Mutations in a minibinder against a lasso peptide biosynthesis B2 protein

The target was the lasso peptide biosynthesis B2 protein from Actinomycetes, possibly a single domain of it.

Target sequence: MKMHGFPLCLGDPLDELSYGEYRSTPRLSRFNIQVLRAAFWAAKACRETRKALPVSGVNTEVRVPASLPIGSRRGVDAVLRRLSPTCLERSLVKQRWLASHGVDAEVVIGVRREDSDFTAHAWLDHETTEKLLVQYSIIHRLPAPSNNSTRK

Starting binder sequence: MKKKKKKKKLSKKEKKRLKKQFKQFLRNFKVLLSIFKNLLKQRKEQKNNPRNEGEQEEQQQQIQKLKEFKKYIKKSVKKKKKEFAKLIKKK

Predicted structure:
Amino acid sequence: MKMHGFPLCLGDPLDELSYGEYRSTPRLSRFNIQVLRAAFWAAKACRETRKALPVSGVNTEVRVPASLPIGSRRGVDAVLRRLSPTCLERSLVKQRWLASHGVDAEVVIGVRREDSDFTAHAWLDHETTEKLLVQYSIIHRLPAPSNNSTRK
Amino acid sequence: MKKKKKKKKLSKKEKKRLKKQFKQFLRNFKVLLSIFKNLLKQRKEQKNNPRNEGEQEEQQQQIQKLKEFKKYIKKSVKKKKKEFAKLIKKK
């Protein structure tokens, strides 16, 4: 005997989704209107995040995307590739997009001293490699935004 | 006393590219300082409201480490400003 689950009532927390499951979802055509909507969101989110970061720092909140299918991520990825945001701007925008689909990712912030110079880098926790951990000292982790904010 | 004639003159296009790169560097520096300001504030608040005796010492060590990083960031900016000024003013 097998029962298929039905969606629970409105207002329940979104189900968590692994990054692997997210990534395996097929992408929509680049001409799909939902891909264009996702691209528009990503471009606006990048611009607003760039303006907010010098003021709000680690407390910067990224614009919440409309409800869009996972496959429309093609538009987000295309915008991030073409606008060449900083690594922190890119990581924050991707983190918000992933959170809207129930995928929790932390933004990791690392720093590196080189003689009398200083380098900072940011990435999502699933992108972490041993090479990054040797090169950078982690100074902060930004947890994924709460999905409960979309309920209120 | 001798003249130095090694320095290569930058083209207008190269100067414009360097100015754009330096402007981006300054923007990134401002963001980084904002992050460190927030982190220092968080750690100082945690130090003033400890739950454990050991927590207060750990917060002080983290505050000192963040202050040292902030100092290195400011030193790096000062060095980069000097290097940029030399590059742009050369003929």
């Amino acid at each position: 005997m097998k029962m298929h689950g039905f969606p629970l009532c409105l207002g329940d927390p979104l189900d968590e989704l692994s990054y692997g499951e997210y990534r395996s979802t097929p992408r929509l055509s680049r001409f799909n209107i939902q891909v264009l909507r996702a691209a528009f969101w990503a471009a606006k989110a990048c611009r607003e995040t760039r303006k907010a970061l010098p003021v709000s720092g680690v407390n910067t909140e990224v614009r919440v995307p409309a409800s869009l299918p996972i496959g429309s991520r093609r538009g987000v990825d295309a915008v991030l590739r073409r606008l060449s945001p900083t690594c922190l701007e890119r990581s924050l925008v991707k983190q918000r997009w992933l959170a809207s689909h129930g995928v929790d990712a932390e933004v990791v912030i690392g720093v590196r001293r080189e003689d009398s110079d200083f380098t900072a880098h940011a990435w999502l926790d699933h992108e972490t490699t041993e090479k990054l951990l040797v090169q950078y000292s982690i100074i902060h982790r930004l947890p994924a935004p709460s999905n409960n904010s979309t309920r209120k | 006393m001798k003249k130095k004639k090694k320095k290569k003159k930058l083209s207008k296009k190269e100067k414009k590219r360097l100015k754009k790169q330096f402007k981006q560097f300054l923007r990134n520096f401002k963001v980084l300082l904002s992050i460190f300001k927030n982190l220092l504030k968080q750690r100082k608040e945690q130090k003033n409201n400890p739950r454990n005796e050991g927590e207060q010492e750990e917060q002080q060590q983290q505050i000192q480490k963040l202050k040292e990083f902030k100092k290195y960031i400011k030193k790096s900016v000062k060095k980069k400003k000097k290097e940029f000024a030399k590059l742009i003013k050369k003929k």

All structures and effects on binding were predicted computationally, not measured.

In trial 1, Arg27→Asn in the binder's first helix weakened predicted binding. Arg27 had rested against target Arg50, whereas the shorter asparagine made no lasting contact, suggesting that reach mattered here. The starting design remained the parent.

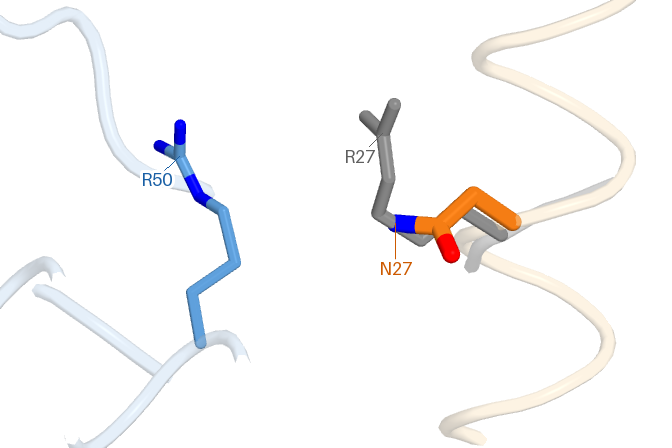
Arg27→Asn beside target Arg50, with the old side chain in gray, the new one in orange and target residues in blue. Throughout, dashed lines are the polar contacts of just the one model drawn; only those that persist from model to model count as bonds in the text.

Trial 2 introduced Ser76→Phe in the second helix and was predicted to bind better. Serine had only grazed target Asp117 and Phe118, but the phenyl ring lay against both, probably burying more surface. Binder Phe29 also reached target Phe118, while Phe69 lost target Ile139 and Lys80 lost its salt bridge to target Asp117. This design became the parent.

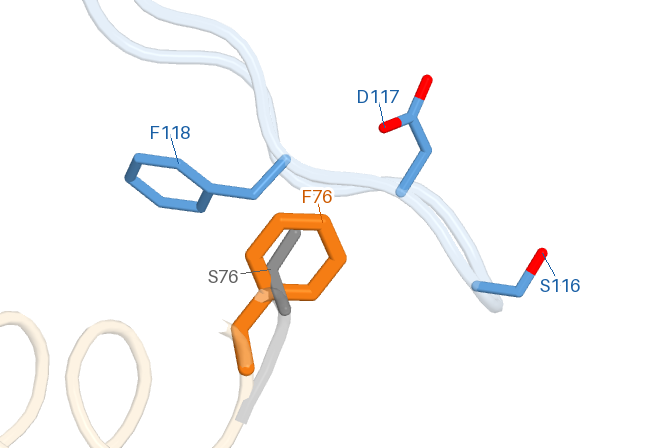
Ser76→Phe with target Ser116, Asp117 and Phe118.

With Phe69→Tyr in trial 3, predicted binding was stronger. Both rings sat against target Val111 and Phe118, so these contacts did not explain the gain. Elsewhere, binder Tyr72 gained a hydrogen bond to the backbone of target Asp115, and Asn38 lost one to that of target Gly57. The mutation was carried forward.

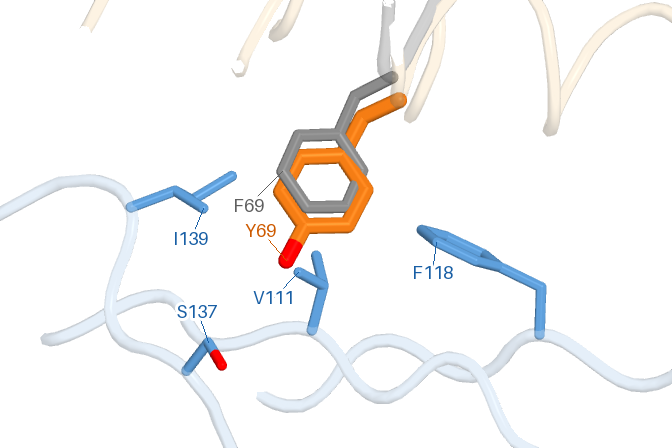
Phe69→Tyr with target Val111, Phe118, Ser137 and Ile139.

Trial 4 combined Val31→Met and Ile35→Asn, giving a far poorer predicted binder. In the parent, these first-helix residues covered target Leu53 and Pro54, and Gly57 and Val58, respectively. The mutant could not be placed reliably on the target. A longer side chain at 31 or a polar one at 35 may have disrupted this nonpolar surface, and both were discarded.

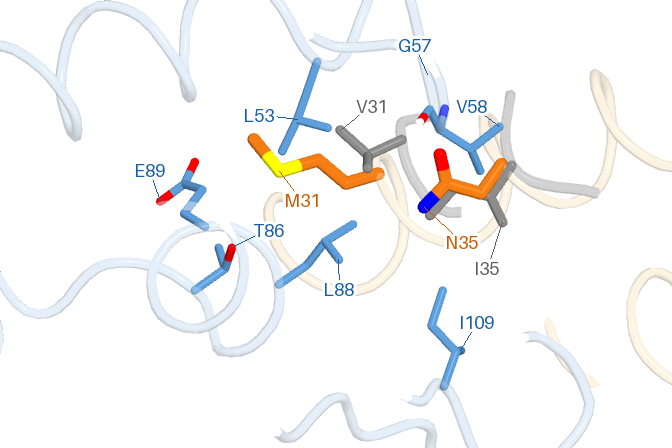
Val31→Met and Ile35→Asn with target Leu53, Gly57, Val58, Thr86, Leu88, Glu89 and Ile109.

Val31→Leu and Glu68→Gln, paired in trial 5, were predicted to bind much worse. Leu31 kept target Leu53 but lost Pro54, and neutral Gln68 gave up the salt bridge to target Arg113. Binder Lys30, Ile35 and Asn38 also lost contacts with target Pro54, Gly57 and Val58, as though the first helix had shifted. Either mutation could have been responsible, and neither was kept.

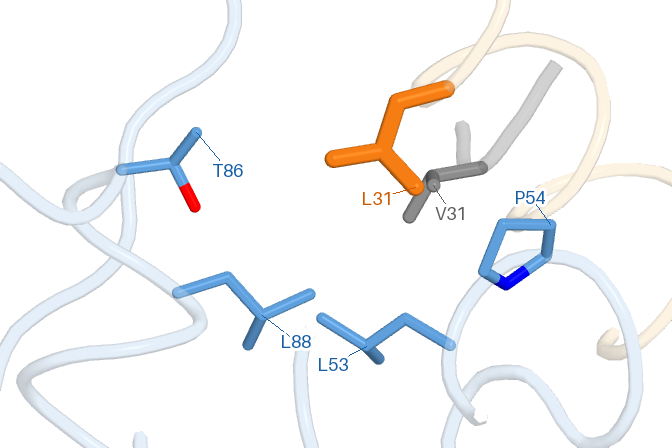
Val31→Leu with target Leu53, Pro54, Thr86 and Leu88.

In trial 6, Pro50→Thr in the binder's loop and Gln62→Lys in its second helix left predicted binding essentially unchanged. Neither position held a persistent target contact before or after, which probably explained the tolerance. The parent was retained.

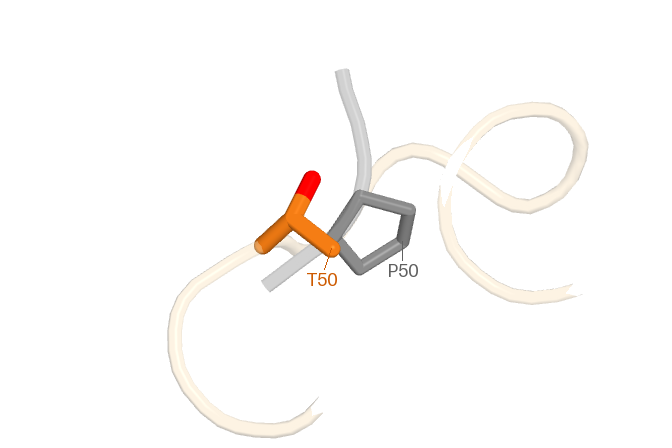
Pro50→Thr, with no target residue near enough to be shown.

Phe76→Leu made little difference to predicted binding in trial 7. Leucine met target Asp117 and Phe118 as phenylalanine had, suggesting that nonpolar bulk sufficed without a ring. Binder Phe36 traded target Val111 for Phe118, and Tyr72 added a hydrogen bond to the backbone of target Glu114. The parent kept Phe76.

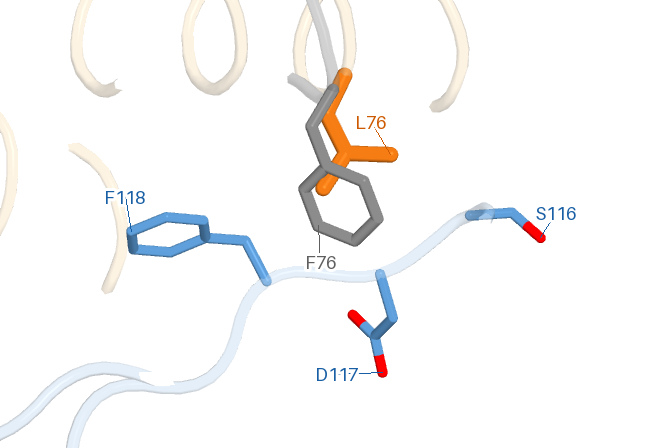
Phe76→Leu with target Ser116, Asp117 and Phe118.

Trial 8 tested Leu39→Lys in the first helix, and predicted binding was much weaker. Like leucine, lysine lay against target His140, and it added a hydrogen bond to the backbone of Ile139. However, binder Val31, Ile35 and Phe36 lost target Pro54, Gly57 and Val111, respectively. Accommodating the charged group may have disturbed the helix's fit. Leu39 stayed.

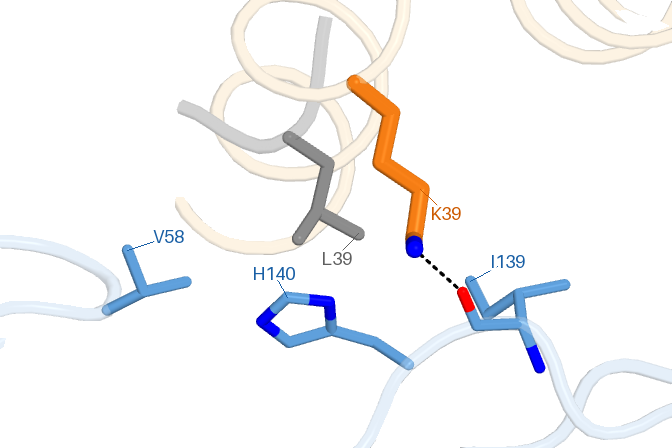
Leu39→Lys with target Val58, Ile139 and His140.

Tyr72→Ala, in trial 9, was expected to hurt binding. From the second helix, tyrosine had lain against target Arg113 and Phe118 and hydrogen-bonded to the Asp115 backbone. Alanine only brushed Arg113, so the loss probably reflected the missing ring and hydroxyl. The mutation was dropped.

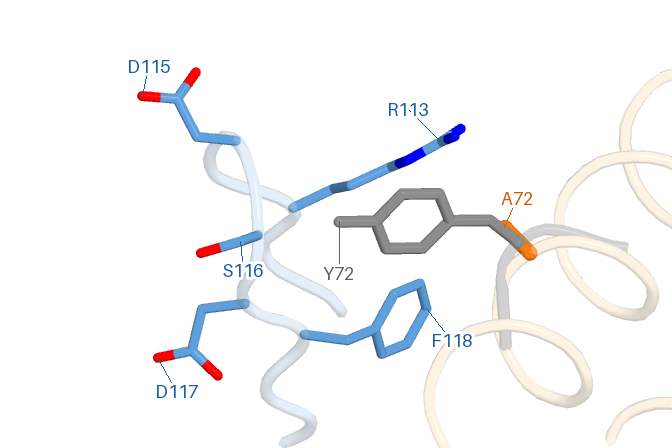
Tyr72→Ala with target Arg113, Asp115, Ser116, Asp117 and Phe118.

Trial 10 joined Glu68→Gln with Phe76→Asn and was predicted to bind far worse. The salt bridge to target Arg113 disappeared, and Asn76 offered a hydrogen bond to target Asp117 in place of close packing against Asp117 and Phe118. Binder Tyr72 also lost its bond to target Asp115. Reduced nonpolar cover was a plausible cause, but could not be separated from the lost charge. The parent was unchanged.

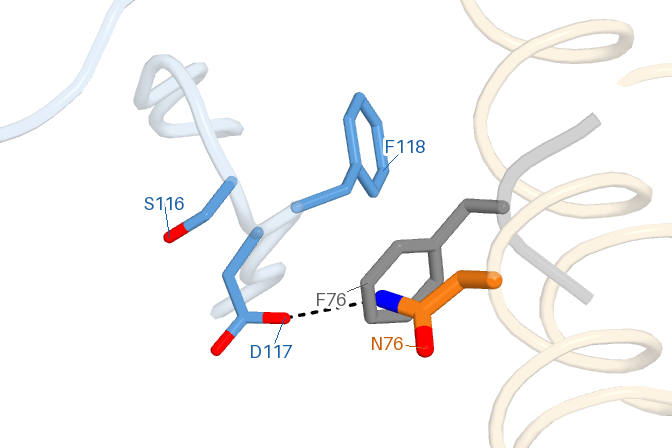
Phe76→Asn with target Ser116, Asp117 and Phe118.

In trial 11, Leu39→Arg produced a much poorer predicted binder. Leucine had rested against target His140, but with arginine no dependable binding arrangement emerged. As with lysine, a long, charged side chain appeared unsuited to this site, and it was not adopted.

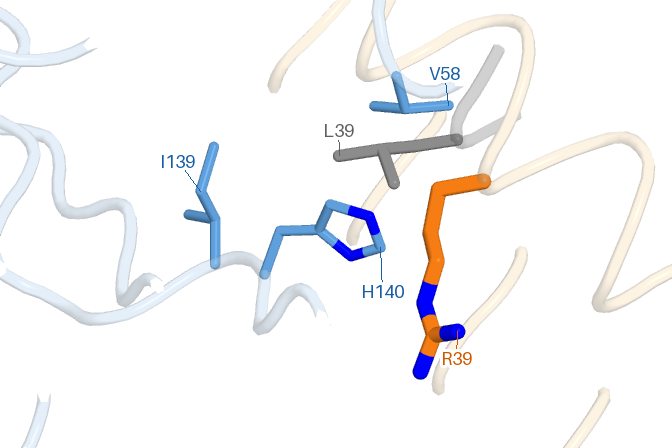
Leu39→Arg with target Val58, Ile139 and His140.

Predicted binding was far weaker with Leu39→Asn in trial 12. Asparagine hydrogen-bonded to the backbone of target Ile139 but no longer lay against His140. Binder Ile35 switched from target Gly57 to His140, and Asn38 lost its bond to the target Val58 backbone. Since asparagine is neutral and close to leucine in size, polarity seemed the common problem at 39. Leucine was retained.

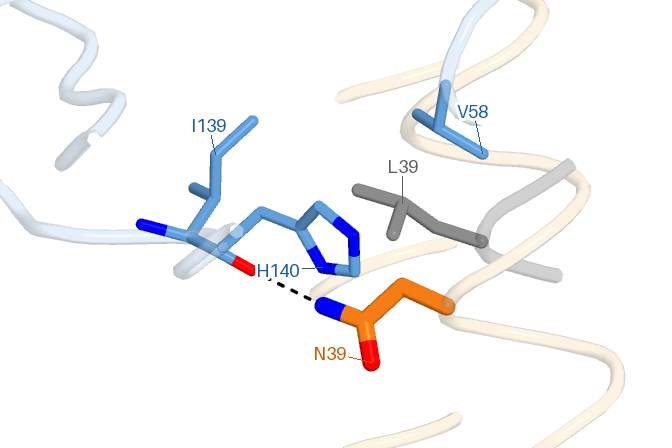
Leu39→Asn with target Val58, Ile139 and His140.

Trial 13 carried Leu39→Glu and Tyr72→Asp, together expected to hurt binding greatly. Glu39 touched and hydrogen-bonded to target His140. Asp72 formed a salt bridge with target Arg113 but gave up Phe118 and the Asp115 backbone. Binder Ile35 and Asn38 again lost their contacts with target Gly57 and Val58. The new polar interactions apparently could not replace the parent's packing, though each mutation's share was unknown. Both were set aside.

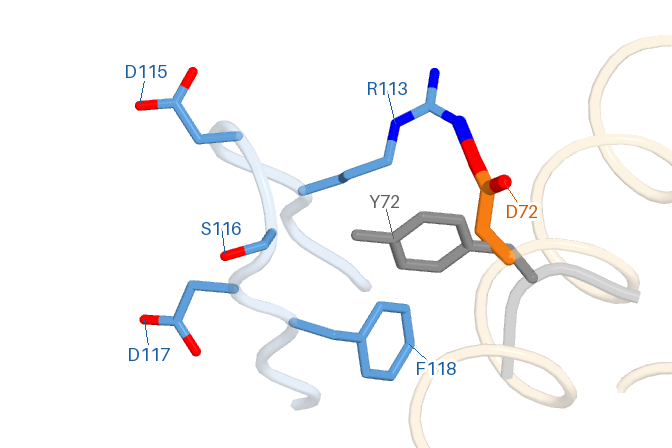
Tyr72→Asp with target Arg113, Asp115, Ser116, Asp117 and Phe118.

Leu32→Ser with Phe76→Leu, in trial 14, gave much weaker predicted binding. From the first helix, Leu32 had fitted against target Phe118 and Ala120, whereas serine merely skimmed Ala120. Leu76 kept target Phe118 but not Asp117. Because Phe76→Leu alone had been neutral in the same parent, the loss of nonpolar bulk at 32 was the likelier cause. The pair was discarded.

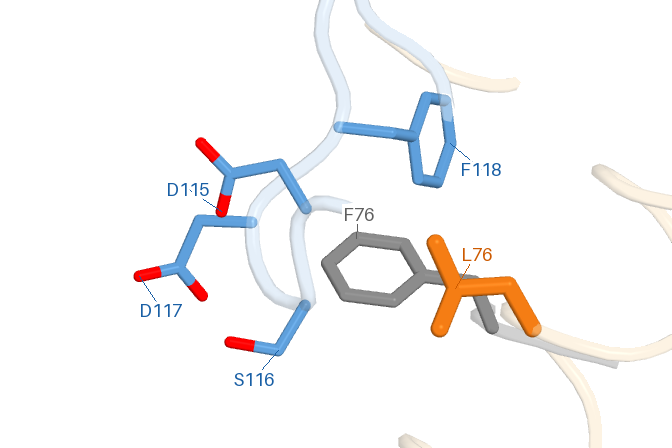
Phe76→Leu with target Asp115, Ser116, Asp117 and Phe118.

Trial 15 combined Arg27→Tyr and Tyr69→Asp and was predicted to bind better. Arg27 had placed its positive charge near target Arg50. Tyrosine removed that pairing, lay against target Arg50, Pro54 and Glu89, and hydrogen-bonded to Glu89 and the Arg50 backbone. Asp69 kept target Phe118 but lost Val111. Binder Arg43 and Tyr72 gained hydrogen bonds to the backbones of target Ile139 and Glu114, while Phe76 lost target Phe118. The contacts pointed toward Tyr27 as a contributor, but neither mutation was tested alone. Both entered the new parent.

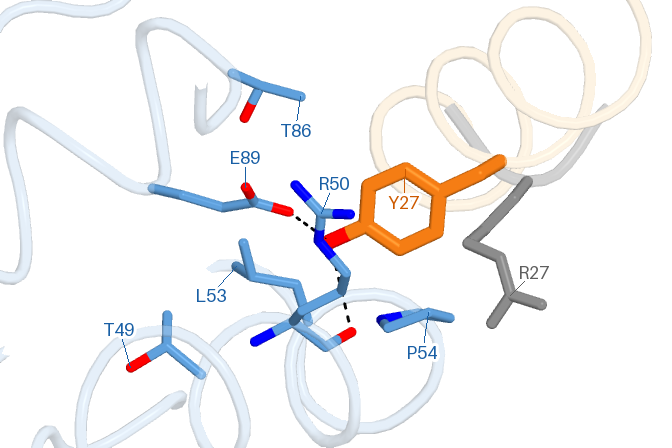
Arg27→Tyr with target Thr49, Arg50, Leu53, Pro54, Thr86 and Glu89.

In trial 16, Gln42→Glu in the first helix had no clear effect on predicted binding. Both side chains made only glancing contact with target His140, probably too little for the added charge to matter. The parent kept Gln42.

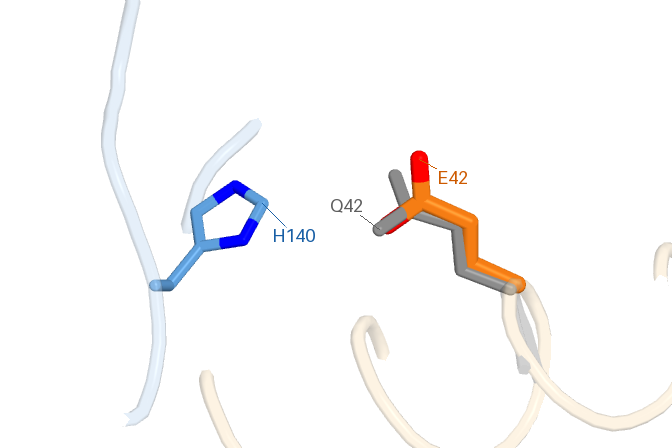
Gln42→Glu beside target His140.

With Asn38→Gln and Ile73→Leu in trial 17, predicted binding was about the same. Gln38 preserved the hydrogen bond to the target Val58 backbone and extended to Ser56 and Gly57, while Leu73 met target Phe118 as isoleucine had. Gains elsewhere, including a salt bridge from binder Glu68 to target Arg113, may have been offset as binder Phe29 and Leu32 lost target Phe118 and Lys30 lost Pro54. Neither mutation was carried forward.

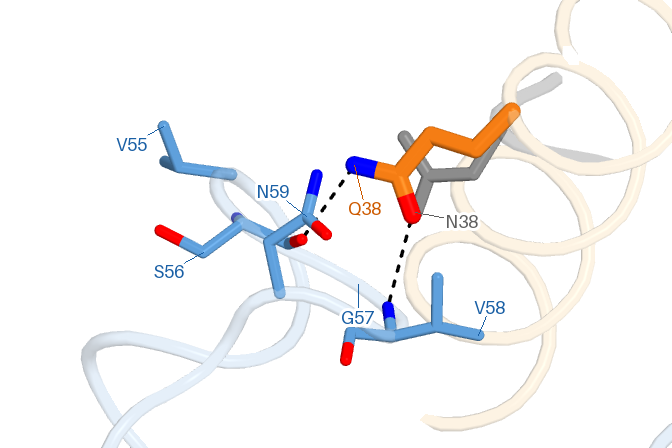
Asn38→Gln with target Val55, Ser56, Gly57, Val58 and Asn59.

The best design overall came from trial 15 and differed from the start by Arg27→Tyr, Phe69→Asp (by way of tyrosine) and Ser76→Phe. It was predicted to bind far better than the starting design, with a confidently modelled interface.

Final binder sequence: MKKKKKKKKLSKKEKKRLKKQFKQFLYNFKVLLSIFKNLLKQRKEQKNNPRNEGEQEEQQQQIQKLKEDKKYIKKFVKKKKKEFAKLIKKK

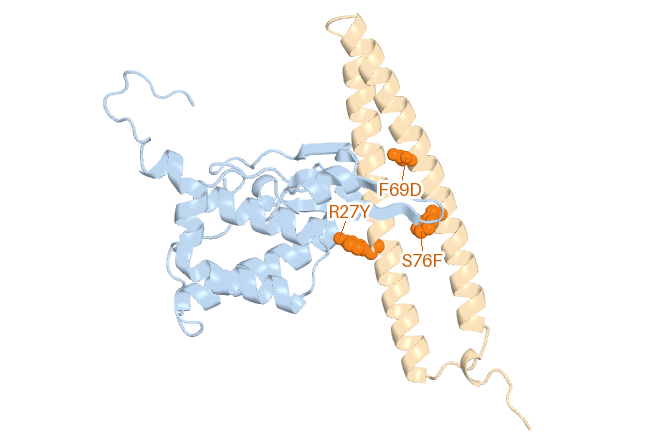
The final complex, with the target in pale blue, the binder in pale orange and side chains differing from the start as orange spheres.

For this target, the predictions favored a first helix with a nonpolar face: Val31 and Ile35 against target Leu53, Pro54, Gly57 and Val58, Leu32 against Phe118 and Ala120, Phe36 against Val111 and Ile139, and Leu39 against Ile139 and His140. Binder Ser34 and Asn38 supplied hydrogen bonds to the neighboring target backbone. Tyrosine at 27 appeared to suit target Arg50 and Glu89, although it was tested only with Asp69. On the second helix, the predictions favored tyrosine at 72 and nonpolar bulk at 73 and 76, around target Arg113 to Phe118, while position 69 did not require a ring.

The predictions argued most consistently against polar or charged residues at 39, even those forming new hydrogen bonds, and also against shortening the side chains at 27, 32 or 72. Larger residues at 31, asparagine at 35 or 76, and glutamine at 68 warranted caution, although each was disfavored only as part of a pair.